# A nanobody against a DUF2642 domain-containing protein

The surface covered by this nanobody was a stretch of strands with a helix at one side, where hydrophobic side chains lay beside exposed backbone. It belonged to a DUF2642 domain-containing protein from Bacillota. Every structure, and every gain, loss or lack of change described here, was estimated by computation and not measured.

Target sequence: MPWQEKIRFLIGQPVGISLTNGQGTSGVLCGTSDRKVLVIEYMYQDQFAMKQYDFYMIQDINGFPPCHNQQPLY

Starting nanobody: QVQLQESGGGLEQPGGSLRLSCATSGVTFSIFVMGWYRQAPGKQRELVATFVKEDRILYADFVEGRFTISRDNAKNTVYLQMNGLRPEDTAVYYCHANELDSDTLEVTEYWGQGTQVTVSS

Structure prediction before any mutation:
């Protein structure tokens, strides 16, 4: 899985995650566990949560470009 | 095996302060995420504040600048200074840590037993 090699360089940083179902999310990449990617996401109603995404649900993981029109974590 | 021990909880008045401590026993220089969650009765456990990697800190929005997370890396101990306490801060506060294997990037999660924080109404 090509995106797996990116994890070492993105760990601890804000990332965007595209899912195989066409949805996306973003958060701080924390590593993997039992073939899941762990991300701290902003949740609805003022909460952060550690979320897990199965490897098979992930299309790609990307960092945010510096000094572009994107913002970390929304 | 990593063990987490919380201390510093107790009863406080609104506007008061408490300092929570979480000490890690056992070995790990590879703790990558370490911080605090809380759970009030009948509610889901929620993140309060955490370190990610060496220098990234995340706070839940409800903290509103009232709590400060800090740590002593030599002791693998994390602190939560809680100021401006409110009755809605009443909860069991859990220390949480992730140990990262640098070769596989696998994470192991550890949880403490919790320390009660009660803020009178």
């Amino acid at each position: 899985m090509p995106w797996q090699e990116k994890i070492r360089f993105l760990i601890g940083q804000p990332v965007g995650i595209s899912l195989t179902n066409g949805q996306g999310t973003s958060g701080v990449l924390c590593g993997t566990s039992d073939r899941k990617v762990l991300v701290i996401e902003y949740m609805y109603q003022d909460q952060f949560a550690m979320k897990q995404y199965d490897f098979y649900m992930i299309q790609d993981i990307n960092g945010f470009p510096p000094c572009h029109n994107q913002q970390p974590l929304y | 095996q990593v063990q987490l021990q919380e201390s510093g909880g107790g009863l406080e008045q609104p506007g008061g302060s408490l300092r929570l401590s979480c000490a890690t026993s056992g070995v790990t220089f590879s703790i990558f995420v370490m911080g605090w969650y809380r759970q009030a009765p009948g509610k889901q456990r929620e993140l309060v504040a955490t370190f990610v990697k060496e220098d990234r800190i995340l706070y839940a929005d409800f903290v509103e600048g009232r709590f400060t997370i800090s740590r002593d890396n030599a002791k693998n101990t994390v602190y939560l200074q809680m100021n401006g306490l409110r009755p809605e801060d009443t909860a069991v506060y859990y220390c949480h840590a992730n140990e990262l294997d640098s070769d596989t990037l696998e994470v192991t999660e550890y949880w403490g037993q919790g320390t009660q924080v009660t803020v009178s109404s």

Residues are numbered sequentially along each chain, without an antibody numbering scheme. At the start, the binder's CDR1 sat over the target's Cys30, and CDR2 covered Pro14, Val28 and Ile40. CDR3 reached from Ile7 and Arg8 in the helix to the strand around Thr32, while the framework met the target near Tyr42 and Phe48. Each variant was made from the running best, initially this design, and compared with it.

## Val52Thr + Arg56Trp

Both substitutions fell in CDR2. Val52 had rested on the target's Val28, while Arg56 had hydrogen-bonded to the Gly12 backbone and lain against Pro14 and Val28. The variant came out behind in the prediction, and its position on the target was uncertain. Threonine brought a hydroxyl to a hydrophobic contact, and tryptophan lacked arginine's flexible reach; either could have been responsible.

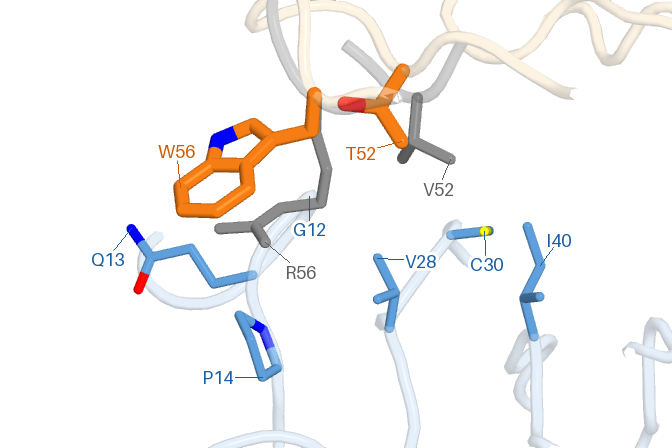
Val52Thr + Arg56Trp, laid onto the earlier design's pose near the target's Gly12, Pro14 and Val28, with old side chains gray, new ones orange and target residues blue. In every panel, a dashed line is a polar contact in that particular model; some don't hold up in repeat predictions, and the text doesn't count them.

## Lys53Phe + Glu106Lys

Lys53 in CDR2 had only grazed the target's Ile11. Glu106 in CDR3 had touched Ser33 and hydrogen-bonded to the Asp34 backbone. This pair was expected to give a weaker binder, and no reliable pose emerged. Lysine could not accept a hydrogen bond as glutamate could, a possible cost that was inseparable from the added ring at 53.

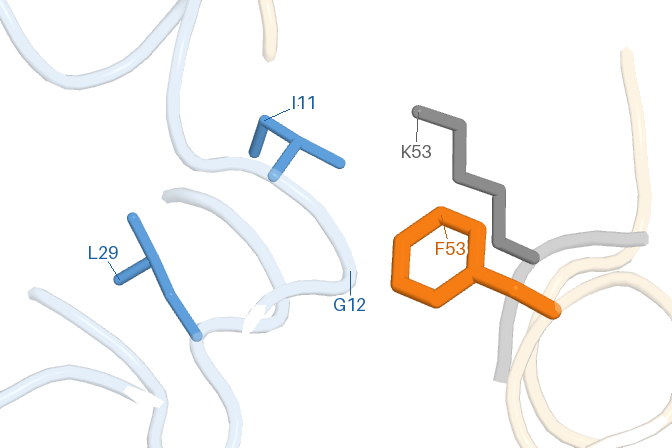
Lys53Phe beside the target's Ile11, Gly12 and Leu29.

## Asn98Arg + Leu105Tyr

Within CDR3, Asn98 had brushed the target's Leu38 and Met50. Leu105 had nestled against Ile7 and Arg8 and formed hydrogen bonds with Thr32. The prediction put the variant behind, without settling how it bound. Both replacements were larger, so crowding was plausible at either site.

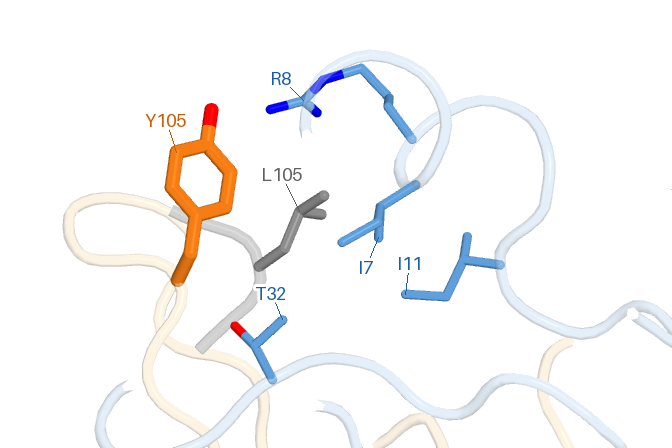
Leu105Tyr, laid onto the earlier design's pose, with the target's Ile7, Arg8, Ile11 and Thr32.

## Arg56Tyr

This substitution changed only the arginine that had bonded to the target's Gly12 backbone and covered Pro14 and Val28. A weaker binder was expected, with no dependable placement. A rigid ring probably could not both lie along that patch and offer a hydrogen bond in the same place.

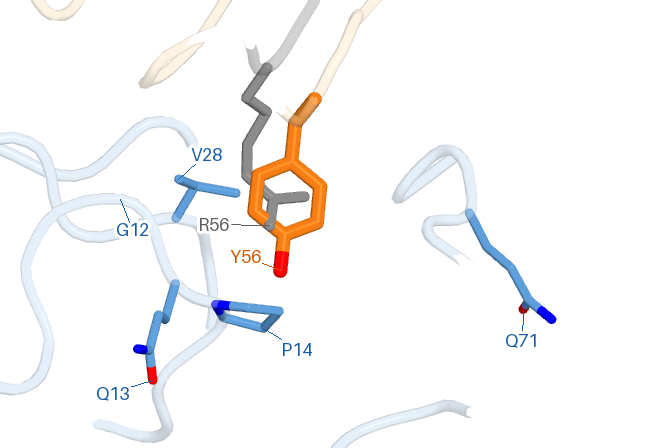
Arg56Tyr among the target's Gly12, Gln13, Pro14 and Val28.

## Phe32Asn + Asn98Leu

Phe32 in CDR1 had covered the target's Ile11, Gly12 and Cys30, whereas Asn98 had been at the fringe of Leu38 and Met50. The variant came out ahead in the prediction and became the running best.

Asn32 hydrogen-bonded to the target's Cys30 backbone, and Leu98 settled against that same cysteine. The binder's Lys53 and Leu105 gained contact with Ile11, although its Glu46 let go of the target's Gln47. Cysteine is fairly hydrophobic, so leucine plausibly suited it, but the gain belonged to the pair.

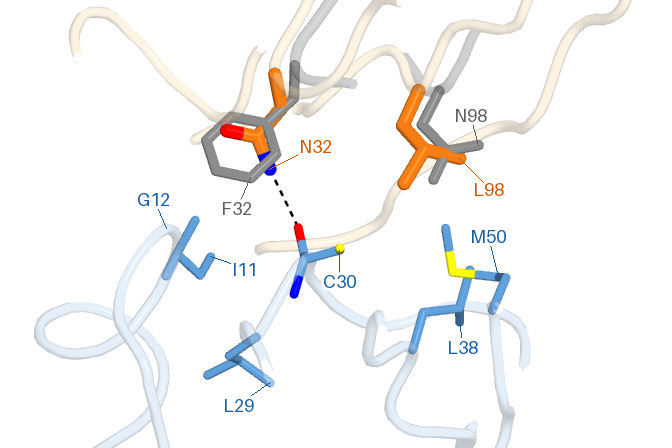
Phe32Asn + Asn98Leu around the target's Ile11, Cys30, Leu38 and Met50.

## Arg56Phe + Leu100Asn

In the new running best, Arg56 had bonded to the target's Gln13 as well as the Gly12 backbone, while lying over Pro14 and Val28. Leu100 in CDR3 had leaned on Ile11. With both replaced, the design fell behind in the prediction.

Phe56 retained only Val28, and Asn100 scarcely reached Ile11. The binder's Asn32, Lys53 and Leu58 also lost contacts. Hydrogen bonds appeared elsewhere, including one from its Asp61 to the target's Tyr42, but apparently did not make up for these losses.

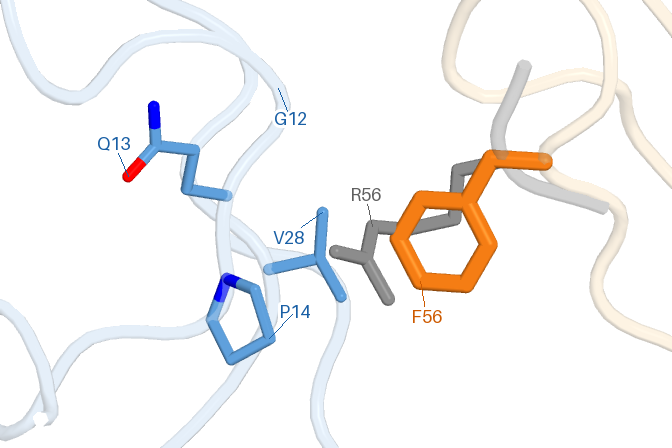
Arg56Phe with the target's Gly12, Gln13, Pro14 and Val28.

## Leu58Glu + Val107Pro

Leu58 in CDR2 had sat among the target's Val28, Ile40 and Phe48. Val107 in CDR3 had touched Gly31 and Leu38 and paired, backbone to backbone, with Thr32. The result was expected to be a much weaker binder, and its pose was unresolved. Either change could explain this: glutamate brought charge to a hydrophobic patch, and proline had no backbone NH to donate.

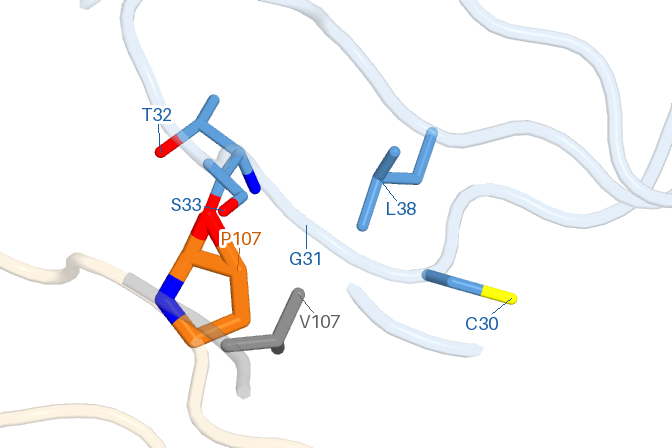
Val107Pro beside the target's Gly31, Thr32, Ser33 and Leu38.

## Thr50Ser + Leu58Ser

Thr50 in CDR2 had made only glancing contact with the target's Ile40, which Leu58 covered along with Val28 and Phe48. This variant landed far behind in the prediction, with no trustworthy arrangement of the complex. Small, polar serines probably left the patch poorly covered. Losing leucine was the likelier cause, though it was not tested alone.

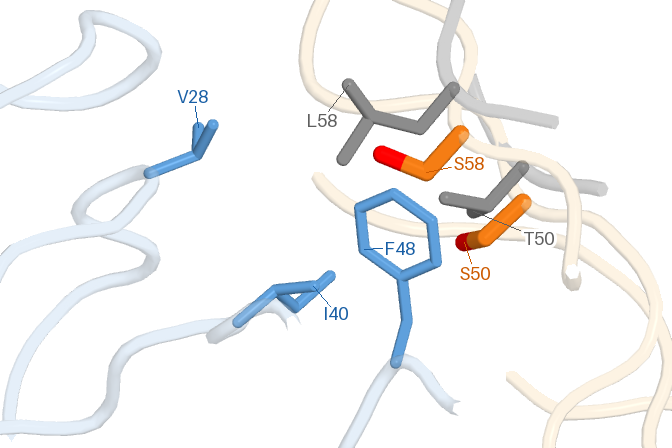
Thr50Ser + Leu58Ser facing the target's Val28, Ile40 and Phe48.

## Leu98Arg

Arginine replaced the leucine that had rested against the target's Cys30. The expectation was a much weaker binder, and the variant could not be placed with confidence. A long, charged side chain was probably hard to accommodate among the target's Cys30, Leu38 and Met50, consistent with the earlier pair containing Arg98.

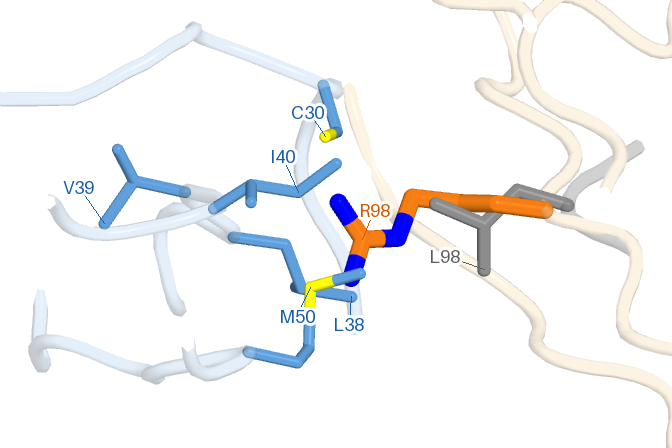
Leu98Arg, laid onto the earlier design's pose, near the target's Cys30, Leu38, Ile40 and Met50.

## Glu109Leu

Glu109 in CDR3 had just skimmed the target's Met50. With leucine there, the variant came out behind in the prediction. Leu109 made only faint contact with Leu38; the binder's Asp61 gained the target's Tyr42, while its Lys53 lost Ile11. The leucine seemed to find little to bury itself against, but the contacts did not clearly explain the decline.

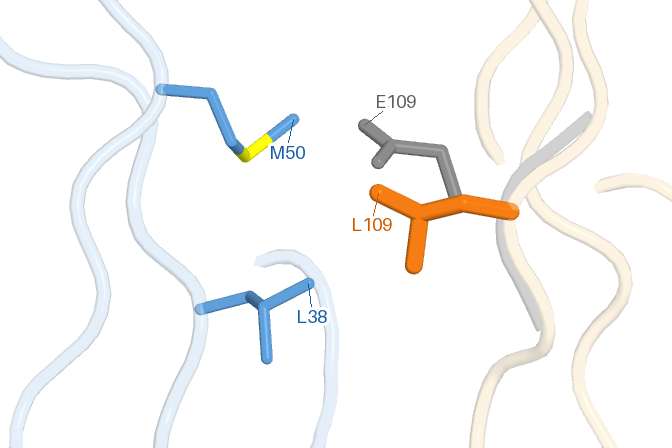
Glu109Leu near the target's Leu38 and Met50.

## Leu105Tyr + Val107His

These CDR3 residues had both paired with the backbone of the target's Thr32. Leu105 had also touched Ile7, Arg8 and Ile11, and Val107 had touched Gly31 and Leu38. The prediction left the variant far behind and its binding mode unclear. Rings at these positions may have held the loop too far away for its backbone to pair.

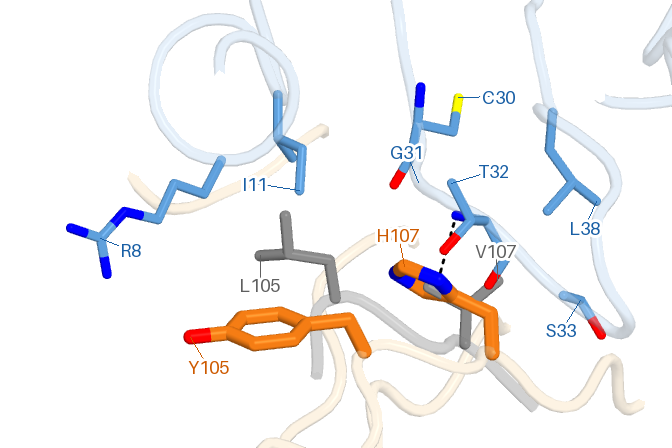
Leu105Tyr + Val107His with the target's Arg8, Ile11, Gly31, Thr32 and Leu38.

## Leu98Val

Here the leucine against the target's Cys30 became a shorter hydrophobic residue. The variant was expected to be a weaker binder.

Val98 held no lasting contact with the target. The binder's Ser102 and Asp103 lost their bonds to Arg8, and its Glu106 left Ser33, although its Leu47, Lys53 and His96 made new contacts. Hydrophobic character alone seemed insufficient: position 98 probably needed leucine's reach too.

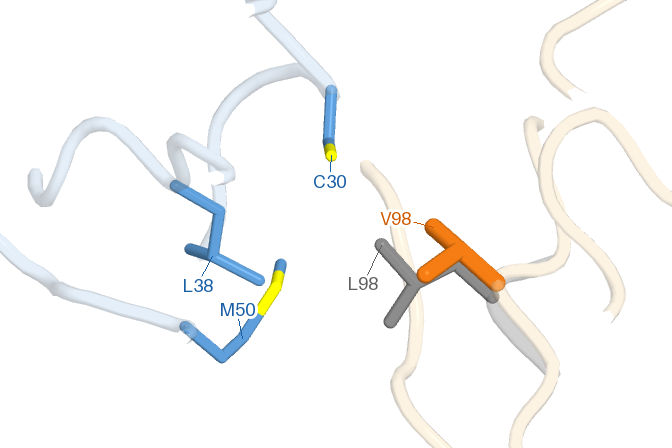
Leu98Val with the target's Cys30, Leu38 and Met50.

## Asn32Ile

Asn32 in CDR1 had hydrogen-bonded to the backbone of the target's Cys30. Isoleucine there was expected to make a stronger binder, and this variant became the running best, keeping Leu98.

Ile32 lay directly against Cys30, and the binder's Asp61 gained contact and a hydrogen bond with the target's Tyr42. That bond had also appeared in losing variants, so the likelier benefit was compact hydrophobic cover for the cysteine. An exposed hydrogen bond often yields little because water offers a substitute.

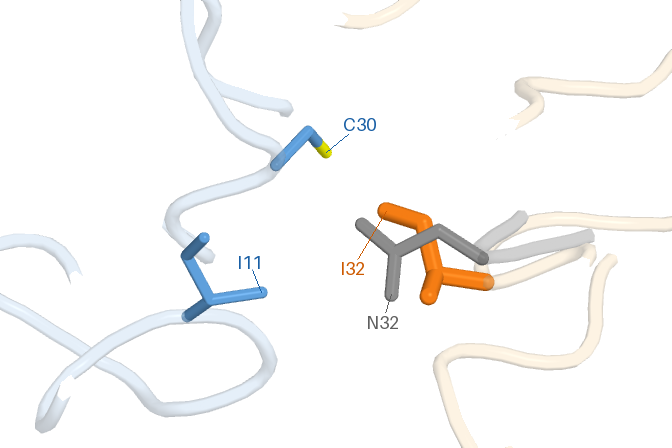
Asn32Ile beside the target's Ile11 and Cys30.

## Val107Ile

Val107 had by then been touching the target's Gly31 and pairing with the Thr32 backbone. Lengthening it by a single carbon put the design far behind in the prediction.

Yet Ile107 kept the backbone bond and touched Cys30, Gly31, Thr32 and Leu38. The contacts did not explain the loss. Strain in a tight space was one possibility, and touching more of the target was evidently no guarantee of a better result.

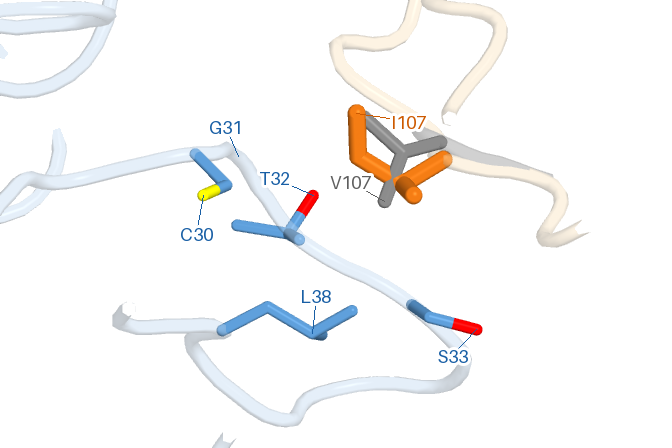
Val107Ile against the target's Cys30, Gly31, Thr32 and Leu38.

## Arg56Gln + Leu105Ile

Arg56 had held the target's Gly12 backbone and covered Pro14 and Val28. Leu105 had met Ile7, Arg8 and Ile11 while bonding to Thr32. Together, the substitutions were expected to yield a weaker binder.

Ile105 preserved leucine's contacts, but Gln56 lost the hydrogen bond and only brushed Gly12 and Val28. This pointed to glutamine being too short, though a cost from isoleucine could not be excluded.

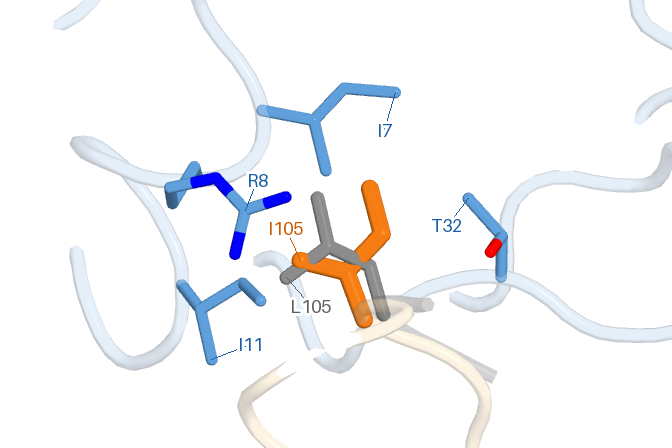
Leu105Ile with the target's Ile7, Arg8, Ile11 and Thr32.

## Val33Lys + Val52Pro

Val33 in CDR1 had touched the target's Cys30, and Val52 in CDR2 had rested on Gly12 and Val28. The variant came out far behind in the prediction, with no credible pose. Lysine may have put charge in the hydrophobic center, or proline may have distorted CDR2.

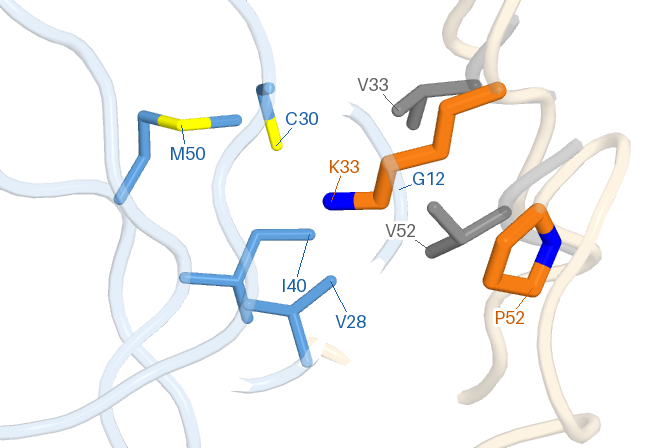
Val33Lys + Val52Pro, laid onto the earlier design's pose, near the target's Gly12, Val28 and Cys30.

## Val107His

Histidine, this time alone, replaced the valine that had lain on the target's Gly31 and paired with Thr32. A much weaker binder was expected, and its placement remained uncertain. Together with the isoleucine result, this suggested little room for anything larger than valine where the backbones met.

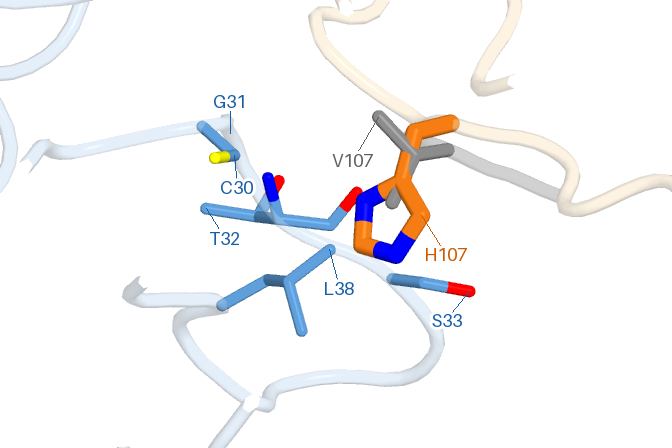
Val107His beside the target's Cys30, Gly31, Thr32 and Leu38.

## Tyr59Met + Leu105Val

Tyr59 in CDR2 had grazed the target's Phe48, while Leu105 had contacted Ile7, Arg8 and Ile11 and bonded to Thr32. The pair came out ahead in the prediction and became the running best.

Met59 was just as peripheral, and Val105 kept the same partners as leucine, so the contacts did not account for the gain. Valine's small size and preference for extended backbone may have helped, but neither substitution was tested alone.

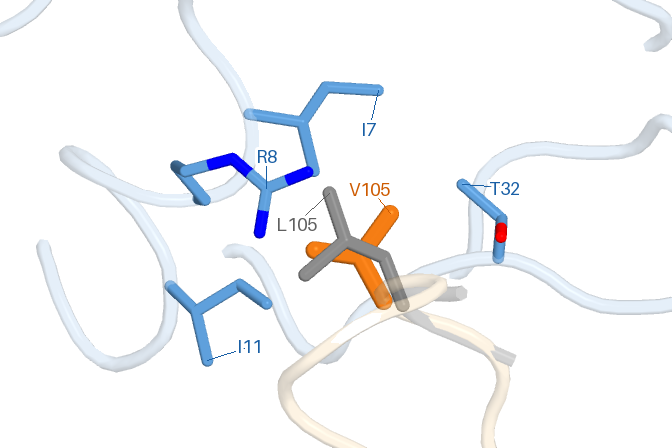
Leu105Val with the target's Ile7, Arg8, Ile11 and Thr32.

## The resulting design and what the target wanted

That last variant was the best overall, carrying Phe32Ile + Tyr59Met + Asn98Leu + Leu105Val relative to the start. It was expected to be a much stronger binder than the starting nanobody, and its interface was predicted with confidence.

Final sequence: QVQLQESGGGLEQPGGSLRLSCATSGVTFSIIVMGWYRQAPGKQRELVATFVKEDRILMADFVEGRFTISRDNAKNTVYLQMNGLRPEDTAVYYCHALELDSDTVEVTEYWGQGTQVTVSS

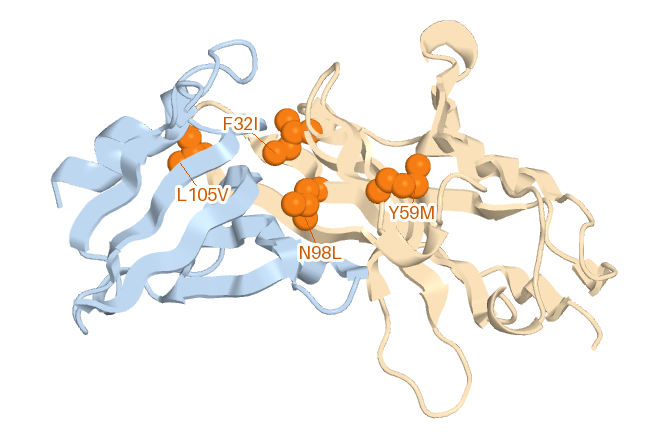
The whole final complex, with the target pale blue, the binder pale orange and the side chains that differ from the start as orange spheres.

The predictions favored aliphatic cover for the target's Cys30, supplied by the binder's Ile32, Val33 and Leu98. Isoleucine outdid asparagine at 32, and leucine outdid valine and arginine at 98. The binder's Val52 and Leu58 covered the patch around the target's Val28, and its Leu100 covered Ile11, although these were only changed in pairs. Beside that patch, the predictions favored arginine at binder position 56, long enough to lie over the target's Pro14 and bond to the Gly12 backbone.

Along the target's Thr32, they favored CDR3 backbone pairing with small side chains: valine at binder position 107 and, less certainly, at 105. The choices to avoid were proline or anything larger than valine at 107, tyrosine at 105, rings or glutamine at 56, and charged or small polar residues on the hydrophobic patches, bearing in mind that several of these were seen only alongside another substitution.